# Editing an antibody against a head-tail adaptor

The target is a head-tail adaptor, or possibly one domain of it: MARDIARYLRIQESRPTGGTMDWRTLPNCEKVPVWQAGTAQRADEDQSQPTTLHIFHIPHIPNLARGHRVLYLGQSFQVAEVSSTSQLLGLELRCKAEI

The starting binder is an antibody Fv: VH: QVQLVQSGAEVQKPGASVKVSCKASGYTFDVQLMNWVRQATGQGLEWMGWMIPVMNYTGYAQKFQGRVTLTRNTSISTAYMELTSLRSEDTAVYYCATSADFSPRSFFYFGYWGQGTLVTVSS VL: DIQLTQSPSSLSASVGDSVTITCRASQGINNLLAWYQQRPGKVPEVLIYAASKLASGVPSRFSGSGSGTDFTLTISSLQPEDVATYYCQKAYYNSITFGQGTRLEIK

Predicted starting complex, target first:
Amino acid sequence: MARDIARYLRIQESRPTGGTMDWRTLPNCEKVPVWQAGTAQRADEDQSQPTTLHIFHIPHIPNLARGHRVLYLGQSFQVAEVSSTSQLLGLELRCKAEI
Amino acid sequence: QVQLVQSGAEVQKPGASVKVSCKASGYTFDVQLMNWVRQATGQGLEWMGWMIPVMNYTGYAQKFQGRVTLTRNTSISTAYMELTSLRSEDTAVYYCATSADFSPRSFFYFGYWGQGTLVTVSS
Amino acid sequence: DIQLTQSPSSLSASVGDSVTITCRASQGINNLLAWYQQRPGKVPEVLIYAASKLASGVPSRFSGSGSGTDFTLTISSLQPEDVATYYCQKAYYNSITFGQGTRLEIK
Repeated sequence: MARDIARYLRIQESRPTGGTMDWRTLPNCEKVPVWQAGTAQRADEDQSQPTTLHIFHIPHIPNLARGHRVLYLGQSFQVAEVSSTSQLLGLELRCKAEI
Repeated sequence: QVQLVQSGAEVQKPGASVKVSCKASGYTFDVQLMNWVRQATGQGLEWMGWMIPVMNYTGYAQKFQGRVTLTRNTSISTAYMELTSLRSEDTAVYYCATSADFSPRSFFYFGYWGQGTLVTVSS
Repeated sequence: DIQLTQSPSSLSASVGDSVTITCRASQGINNLLAWYQQRPGKVPEVLIYAASKLASGVPSRFSGSGSGTDFTLTISSLQPEDVATYYCQKAYYNSITFGQGTRLEIK
């Protein structure tokens, strides 16, 4: 069965202002459909415990990059990687949760 | 069950415009791509463009850039294709289509098609 | 833009035959290719996606293979209802392109 509930995320960029960070939503990133969401584990050579990556498949949006913030279902994440095979297939955002 | 129901046949003169509607049901219209494909009589299939309704995001085939406009009304789950500056070679059946499988890697494989709308351009 | 060329343009075969239709892309497209069947007077229907995956409800006598530039649709044990035009389709980079079609008729 196809999914019956649409899910959305918001993507923000940081703007430094004095000693603080202001977050601004990127153009056309206020309500981005999430086509698929999931998690993966990554083991770094220098770490004793794997890092959980949160993976979001979304439509292609220009100028997304490492360091952008993702707000999804009341949680925030930092984009660690942005990958795409083609514009038609959209983007895969690999994100780390912000505690 | 996914359904795509299109507006009826149109007859237009050269230089005019046409707007075809496609009412969708049975899936999450806002978040899925809607595609438009045409087929002239006895000819092959020709992709025209895609739209993502919630973002009002579109991509157009180069051949139609500047003449085609894709729009939607999300409150009634309806997509629209408008083609301007019509010529006789625009006579074709126009289809809306969406994915057979709603996973991201399958969005561009069209499993659900509207019934088609014949647009005839003649003087 | 990436061109798709189908071979043959038309063919005639008997019920029970095995037929093969090819699609060649002008550049590599990985496995991002689908096959469609359009019976006379009907809308197109997807048969195969991702080069080789059978779409839901499609009989197992249809199969697809290939990657890169050369792709094949095979219909084993041809049936009367397989009279149709067959199209390949790529979805690569920022565009979608269909092949020119292959007409299949029964003798």

The site spans strands and loops. The binder's heavy chain meets the target around Pro33, Trp35 and Pro59, while its light chain reaches the target loop holding Gln87, Leu88 and Leu89.

Binder residues are labelled heavy or light and numbered sequentially along each chain; all other residues are the target's. Each variant is compared with its parent, the best design so far. Every structure and every effect on binding is inferred by computation, not measured.

## 1. Light Ala91 and Tyr93

Problem: Do glycine in place of light Ala91 and phenylalanine in place of light Tyr93 improve predicted binding?

Solution: No, they are a step backward. The pose shifts, and light Phe93 rests against Ser86 without tyrosine's backbone-to-backbone hydrogen bond to Leu88. Light Gly91 gives up a faint touch on Leu88, and light Leu32 leaves Leu89. Glycine's flexibility may loosen this loop.

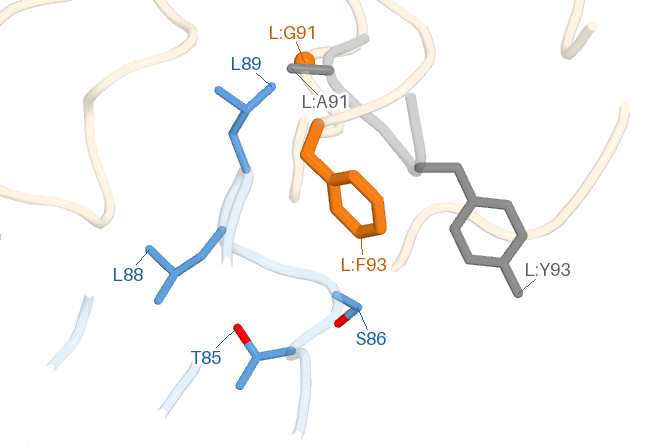
Light Phe93 and Gly91 near Ser86 and Leu88, with old side chains gray, new ones orange and target residues blue. The close-ups each come from a single predicted structure, whose polar contacts are dashed; some don't hold up in repeat predictions, and the text doesn't count them.

## 2. Heavy Phe102 and light Asn94

Problem: Is predicted binding preserved with tryptophan in place of heavy Phe102 and threonine in place of light Asn94?

Solution: Yes, essentially, and the parent stays. The larger ring trades packing against Ala2 for glancing contact with Asp4 and Trp35. Threonine, small and polar like asparagine, still sits against Gln87.

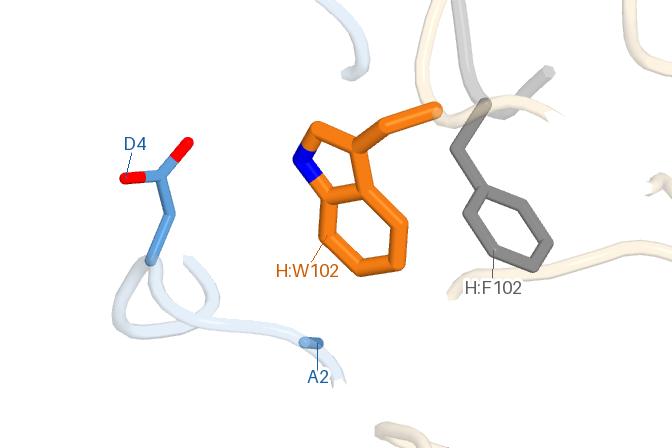
Tryptophan in place of heavy Phe102, with Ala2 and Asp4.

## 3. Heavy Met55 and Tyr57

Problem: What is the verdict on glutamate in place of heavy Met55 and lysine in place of heavy Tyr57?

Solution: Strongly detrimental in the prediction. The variant cannot be placed reliably, so its contacts are unknown. In the parent, both residues touch Asn28, and the methionine also lies against Pro33, Pro59 and Ile61. That oily patch probably suits a charge poorly.

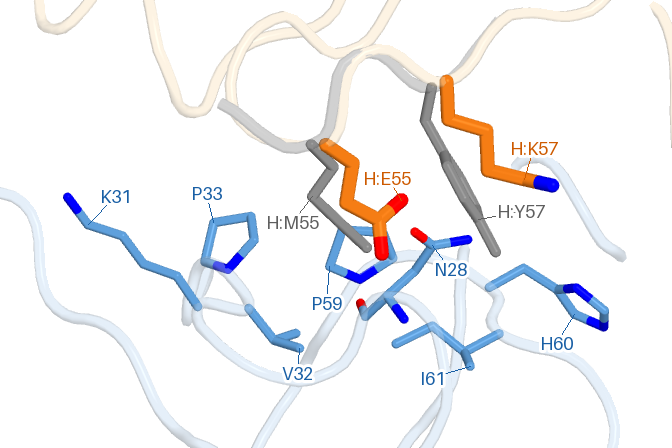
Heavy Glu55 and Lys57 laid onto the parent's pose, near Asn28, Pro33, Pro59 and Ile61.

## 4. Heavy Arg105 and light Ser95

Problem: Is the binder predicted to be worse with lysine in place of heavy Arg105 and phenylalanine in place of light Ser95?

Solution: Yes, it is worse. The old residues only graze the target, and neither replacement holds a contact. Light Leu32 loses Leu89, and light Tyr93 loses its bond to Leu88. The bulky new ring may disturb its light-chain neighbours.

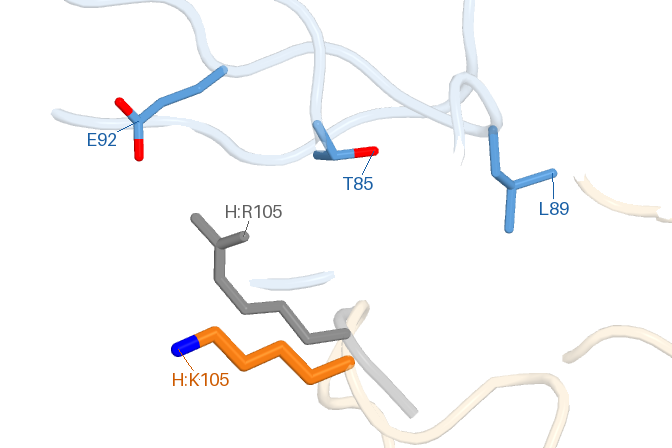
Lysine in place of heavy Arg105, with Thr85, Leu89 and Glu92.

## 5. Heavy Val31 and Phe102

Problem: Which way, if any, do arginine in place of heavy Val31 and alanine in place of heavy Phe102 move predicted binding?

Solution: Downward. No dependable pose emerges. A long, charged side chain replaces the valine that fits against Tyr8 and Pro33, and alanine removes the ring that meets Ala2. Either could cost hydrophobic packing.

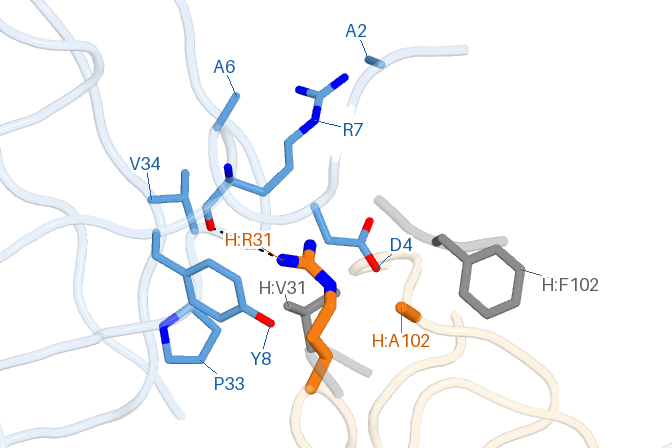
Heavy Arg31 and Ala102, with Ala2, Tyr8 and Pro33.

## 6. Heavy Thr28 and Pro104

Problem: Do aspartate in place of heavy Thr28 and tyrosine in place of heavy Pro104 improve on the parent in the model?

Solution: No, they set it back. The aspartate gains packing on Ala6 and a hydrogen bond to Tyr8. The tyrosine keeps proline's contacts with Trp35 and His57 but drops Gln36, and the light chain's holds on Leu88 and Leu89 slip. Losing the rigid proline may reshape the heavy CDR3 loop.

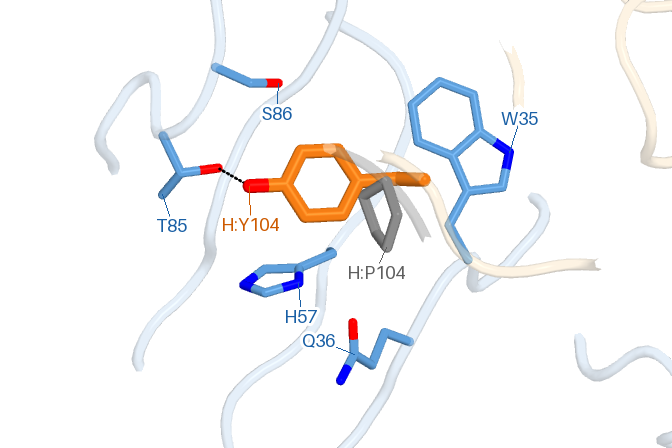
Tyrosine in place of heavy Pro104, with Trp35, Gln36 and His57.

## 7. Heavy Phe107 and light Tyr93

Problem: Is predicted binding preserved with tyrosine in place of heavy Phe107 and glutamine in place of light Tyr93?

Solution: Preserved and improved, so this variant becomes the parent. Heavy Tyr107 still meets Trp35, and light Gln93 keeps the backbone bond to Leu88, which needs no ring.

The larger changes come with a shift in pose. Heavy Phe102 settles onto Pro33 and Val34, and heavy Met55 trades Pro59 for Val32. Heavy Leu33 leaves Trp35, and heavy Val31 loses its backbone bond to it. The new hydrophobic seat for heavy Phe102 may explain the gain, though neither edit can be credited alone.

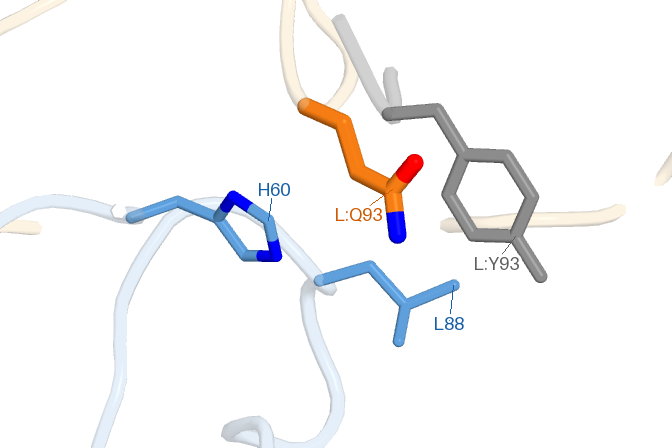
Glutamine in place of light Tyr93, with His60 and Leu88.

## 8. Heavy Val31 and Tyr57

Problem: What is the verdict on glutamine in place of heavy Val31 and methionine in place of heavy Tyr57?

Solution: Detrimental, as modelled. Glutamine keeps Tyr8 and Pro33, reaches Ala6 and hydrogen-bonds to the Arg7 backbone, while its own backbone bonds to Trp35. Methionine leaves Asn28 and just brushes His60. Heavy Phe102 comes off Pro33 and Val34, a loss that may outweigh the new bonds.

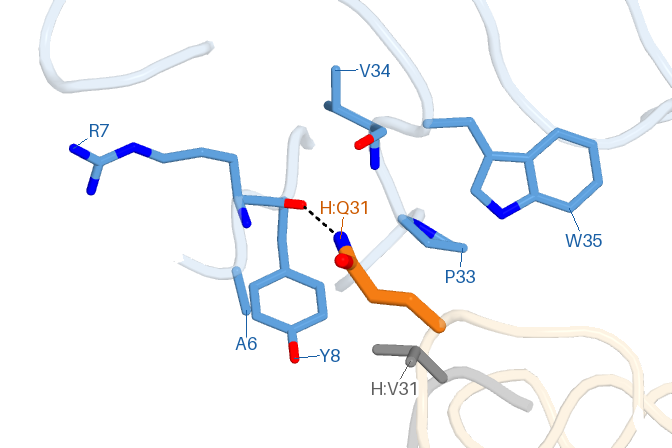
Glutamine in place of heavy Val31, with Arg7, Tyr8, Pro33 and Trp35.

## 9. Heavy Phe102 and light Gln93

Problem: Is the binder expected to be worse with tyrosine in place of heavy Phe102 and phenylalanine in place of light Gln93?

Solution: Yes, much worse. In a shifted pose, heavy Tyr102 keeps Trp35 but loses Pro33 and Val34, perhaps because its hydroxyl fits that nonpolar surface badly. Light Phe93 again lacks the bond to Leu88, and heavy Pro104 leaves Trp35.

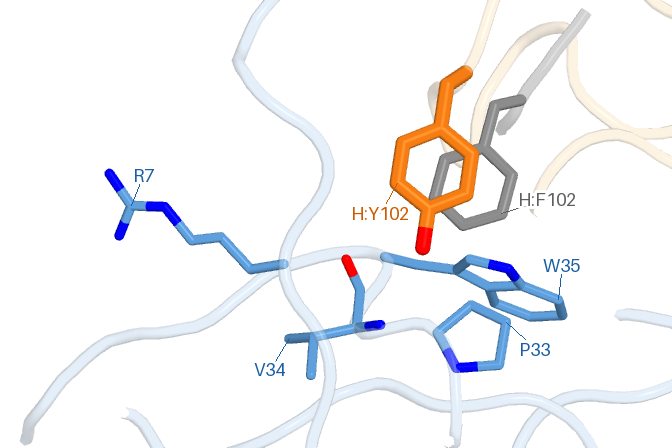
Tyrosine in place of heavy Phe102, with Pro33, Val34 and Trp35.

## 10. Heavy Tyr57 and Phe108

Problem: In what direction, if any, do methionine in place of heavy Tyr57 and tyrosine in place of heavy Phe108 move predicted binding?

Solution: Upward, and both edits join the parent. Methionine keeps the contact with Asn28. Heavy Tyr108 retains the ring's packing on Trp35 and Leu89 and adds a hydrogen bond to the His60 backbone. A hydroxyl that finds a partner without costing any packing is a plausible source of the gain, although methionine may contribute.

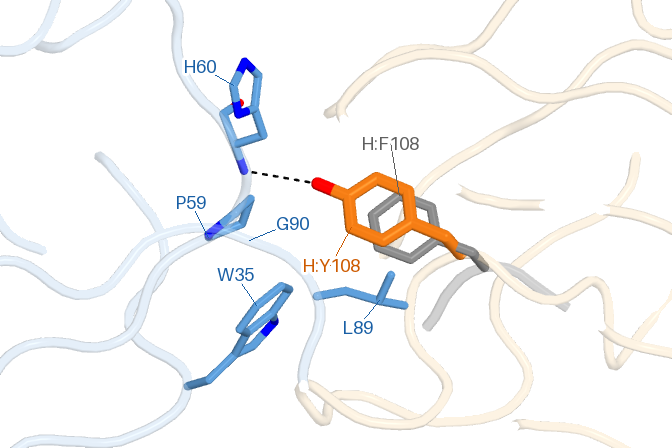
Tyrosine in place of heavy Phe108, with Trp35, His60 and Leu89.

## 11. Heavy Val31 and light Lys53

Problem: Are glutamine in place of heavy Val31 and serine in place of light Lys53 a predicted improvement?

Solution: No, they are a large step backward. Light position 53 holds no contact either way. Glutamine bonds to the Arg7 and Val34 backbones but loses Tyr8. The pose moves, heavy Phe102 leaves Pro33 and Val34, and heavy Met55 loses the bond its backbone makes to Asn28 in this parent. The echo of variant 8 casts suspicion on the glutamine.

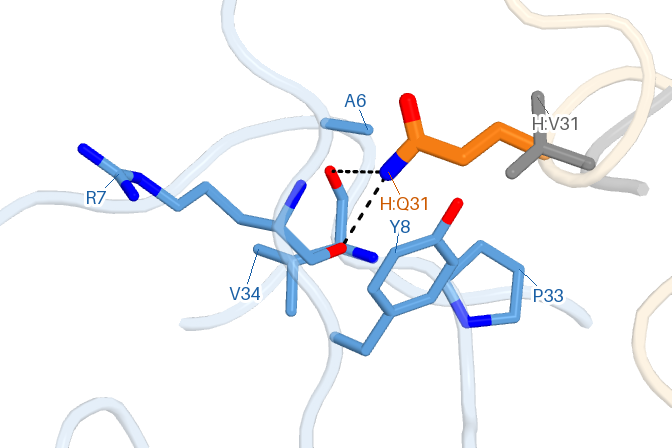
Glutamine in place of heavy Val31, with Arg7, Tyr8, Pro33 and Val34.

## 12. Heavy Arg105 and light Asn31

Problem: Is modelled binding preserved with serine in place of heavy Arg105 and tyrosine in place of light Asn31?

Solution: Yes, it is about level, and the parent stays. Heavy position 105 has no lasting contact before or after, and the tyrosine gives up only a faint touch on Ser86 and Gln87.

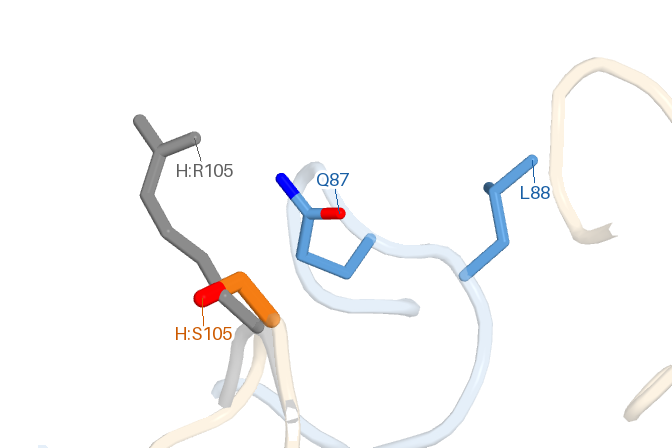
Serine in place of heavy Arg105, with Gln87 and Leu88.

## 13. Heavy Asn56 and light Leu32

Problem: What is the verdict on serine in place of heavy Asn56 and phenylalanine in place of light Leu32?

Solution: Strongly detrimental to predicted binding. Serine drops a marginal contact with Asn28. Phenylalanine still meets Leu89, but its bulk may push the binder aside. The pose shifts, costing heavy Phe102 its seat on Pro33 and Val34 and heavy Met55 its bond to Asn28.

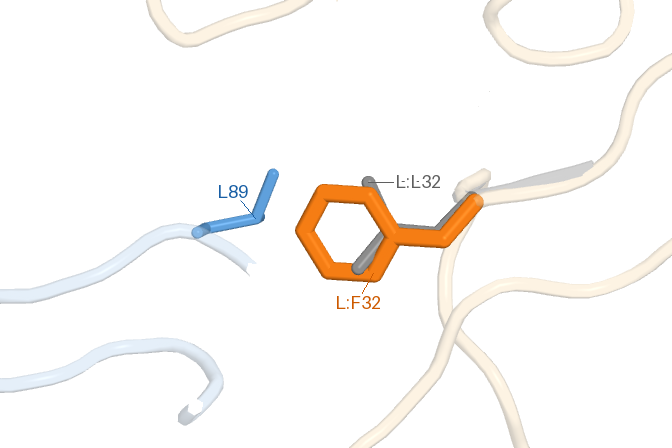
Phenylalanine in place of light Leu32, with Leu89.

## 14. Heavy Phe102 and Ser103

Problem: Is the binder predicted to be worse with tryptophan in place of heavy Phe102 and valine in place of heavy Ser103?

Solution: Yes, far worse. Neither new residue keeps hold of the target, and in the altered pose heavy Pro104 loses Trp35 and heavy Tyr107 loses Pro59. Tryptophan is tolerated in variant 2, but there the ring has no seat on Pro33 and Val34 to lose. Here it may be too large, or valine may distort the loop.

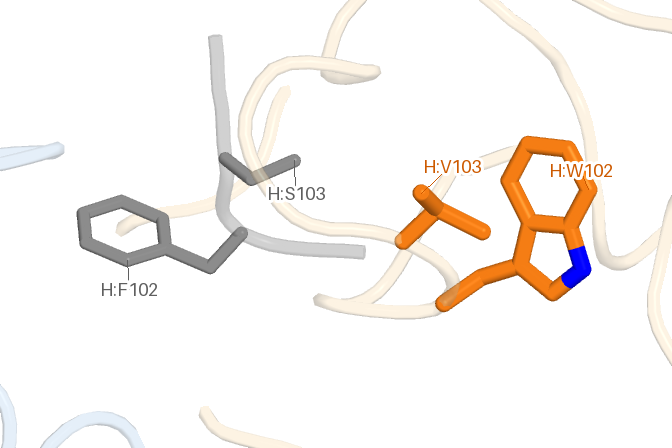
Heavy Trp102 and Val103, with no target residue near enough to draw.

## 15. Heavy Asp101 and Tyr107

Problem: Which way, if any, do glycine in place of heavy Asp101 and phenylalanine in place of heavy Tyr107 move expected binding?

Solution: Sharply downward. Phenylalanine keeps Trp35 but loses tyrosine's contact with Pro59. Heavy Phe102 again leaves Pro33 and Val34, and the bond to Asn28 goes. Heavy Asp101 has no steady target contact but may brace the loop, so this is no clean test of the hydroxyl.

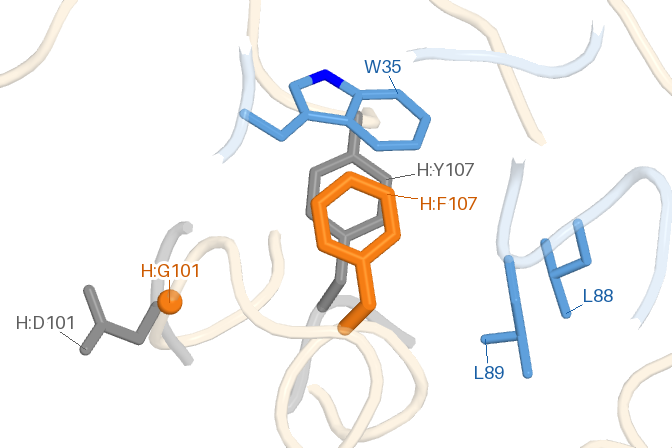
Heavy Phe107 and Gly101, with Trp35, Leu88 and Leu89.

## 16. Heavy Tyr109 and light Leu32

Problem: Do isoleucine in place of heavy Tyr109 and valine in place of light Leu32 improve predicted binding?

Solution: No, they set it far back. Both old side chains press on Leu89, and both replacements miss it, probably for lack of reach. Heavy Tyr107 picks up Leu89 as the pose shifts, but heavy Phe102 loses Pro33 and Val34, and heavy Met55 loses its bond to Asn28.

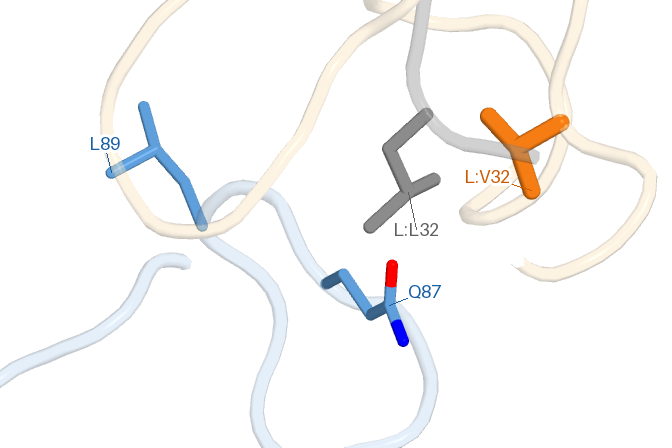
Valine in place of light Leu32, with Gln87 and Leu89.

## 17. Heavy Gln32 and light Asn31

Problem: Is predicted binding preserved with histidine in place of heavy Gln32 and alanine in place of light Asn31?

Solution: No, it is greatly reduced. The only direct loss is a faint touch on Ser86 and Gln87, yet the pose shifts, with the same losses at heavy Phe102 and Met55. The edited residues' contacts do not explain why.

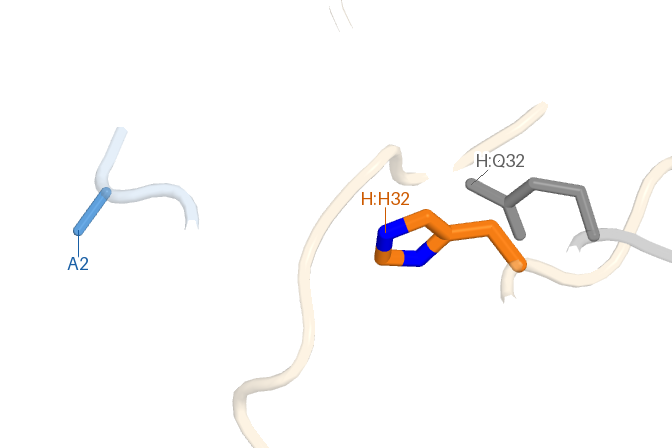
Histidine in place of heavy Gln32, with Ala2.

## What this target wants

The best design is variant 10, carrying heavy Met57, Tyr107 and Tyr108 and light Gln93: VH: QVQLVQSGAEVQKPGASVKVSCKASGYTFDVQLMNWVRQATGQGLEWMGWMIPVMNMTGYAQKFQGRVTLTRNTSISTAYMELTSLRSEDTAVYYCATSADFSPRSYYYFGYWGQGTLVTVSS VL: DIQLTQSPSSLSASVGDSVTITCRASQGINNLLAWYQQRPGKVPEVLIYAASKLASGVPSRFSGSGSGTDFTLTISSLQPEDVATYYCQKAYQNSITFGQGTRLEIK

It is predicted to bind far better than the start, with moderate confidence in the modelled interface.

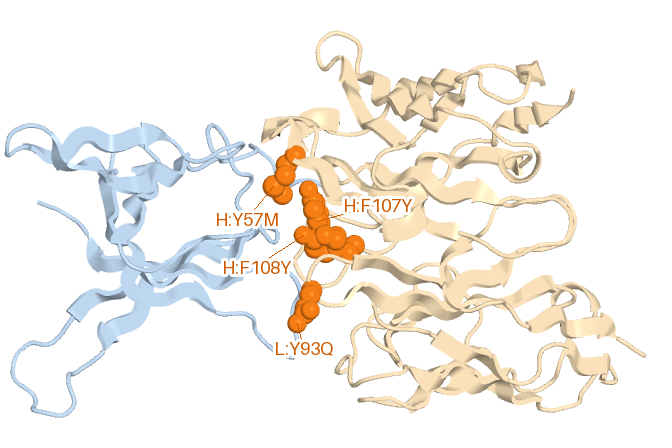
The final complex, with the target pale blue, the binder pale orange and the changed side chains as orange spheres.

Because every edit comes in a pair, single-position preferences are inferences. The predictions favor a hydrophobic core, with phenylalanine at heavy 102 across Pro33, Val34 and Trp35, and proline at heavy 104 against Trp35. Tyrosines suit heavy 107 and 108, where both meet Trp35 and the latter bonds to the His60 backbone.

Around that core, they favor compact valine at heavy 31 against Tyr8 and Pro33, methionine at heavy 55 against Val32, Pro33 and Ile61, and an uncharged residue at heavy 57. Leu89 is best served by tyrosine at heavy 109 and medium-sized leucine at light 32. At light 93, glutamine fares better than phenylalanine.

The predictions argue against charges on the hydrophobic patches, glycine in either CDR3 and resizing the residues around Leu89. Above all, they disfavor edits that lift heavy Phe102 off Pro33 and Val34, even when new hydrogen bonds appear elsewhere.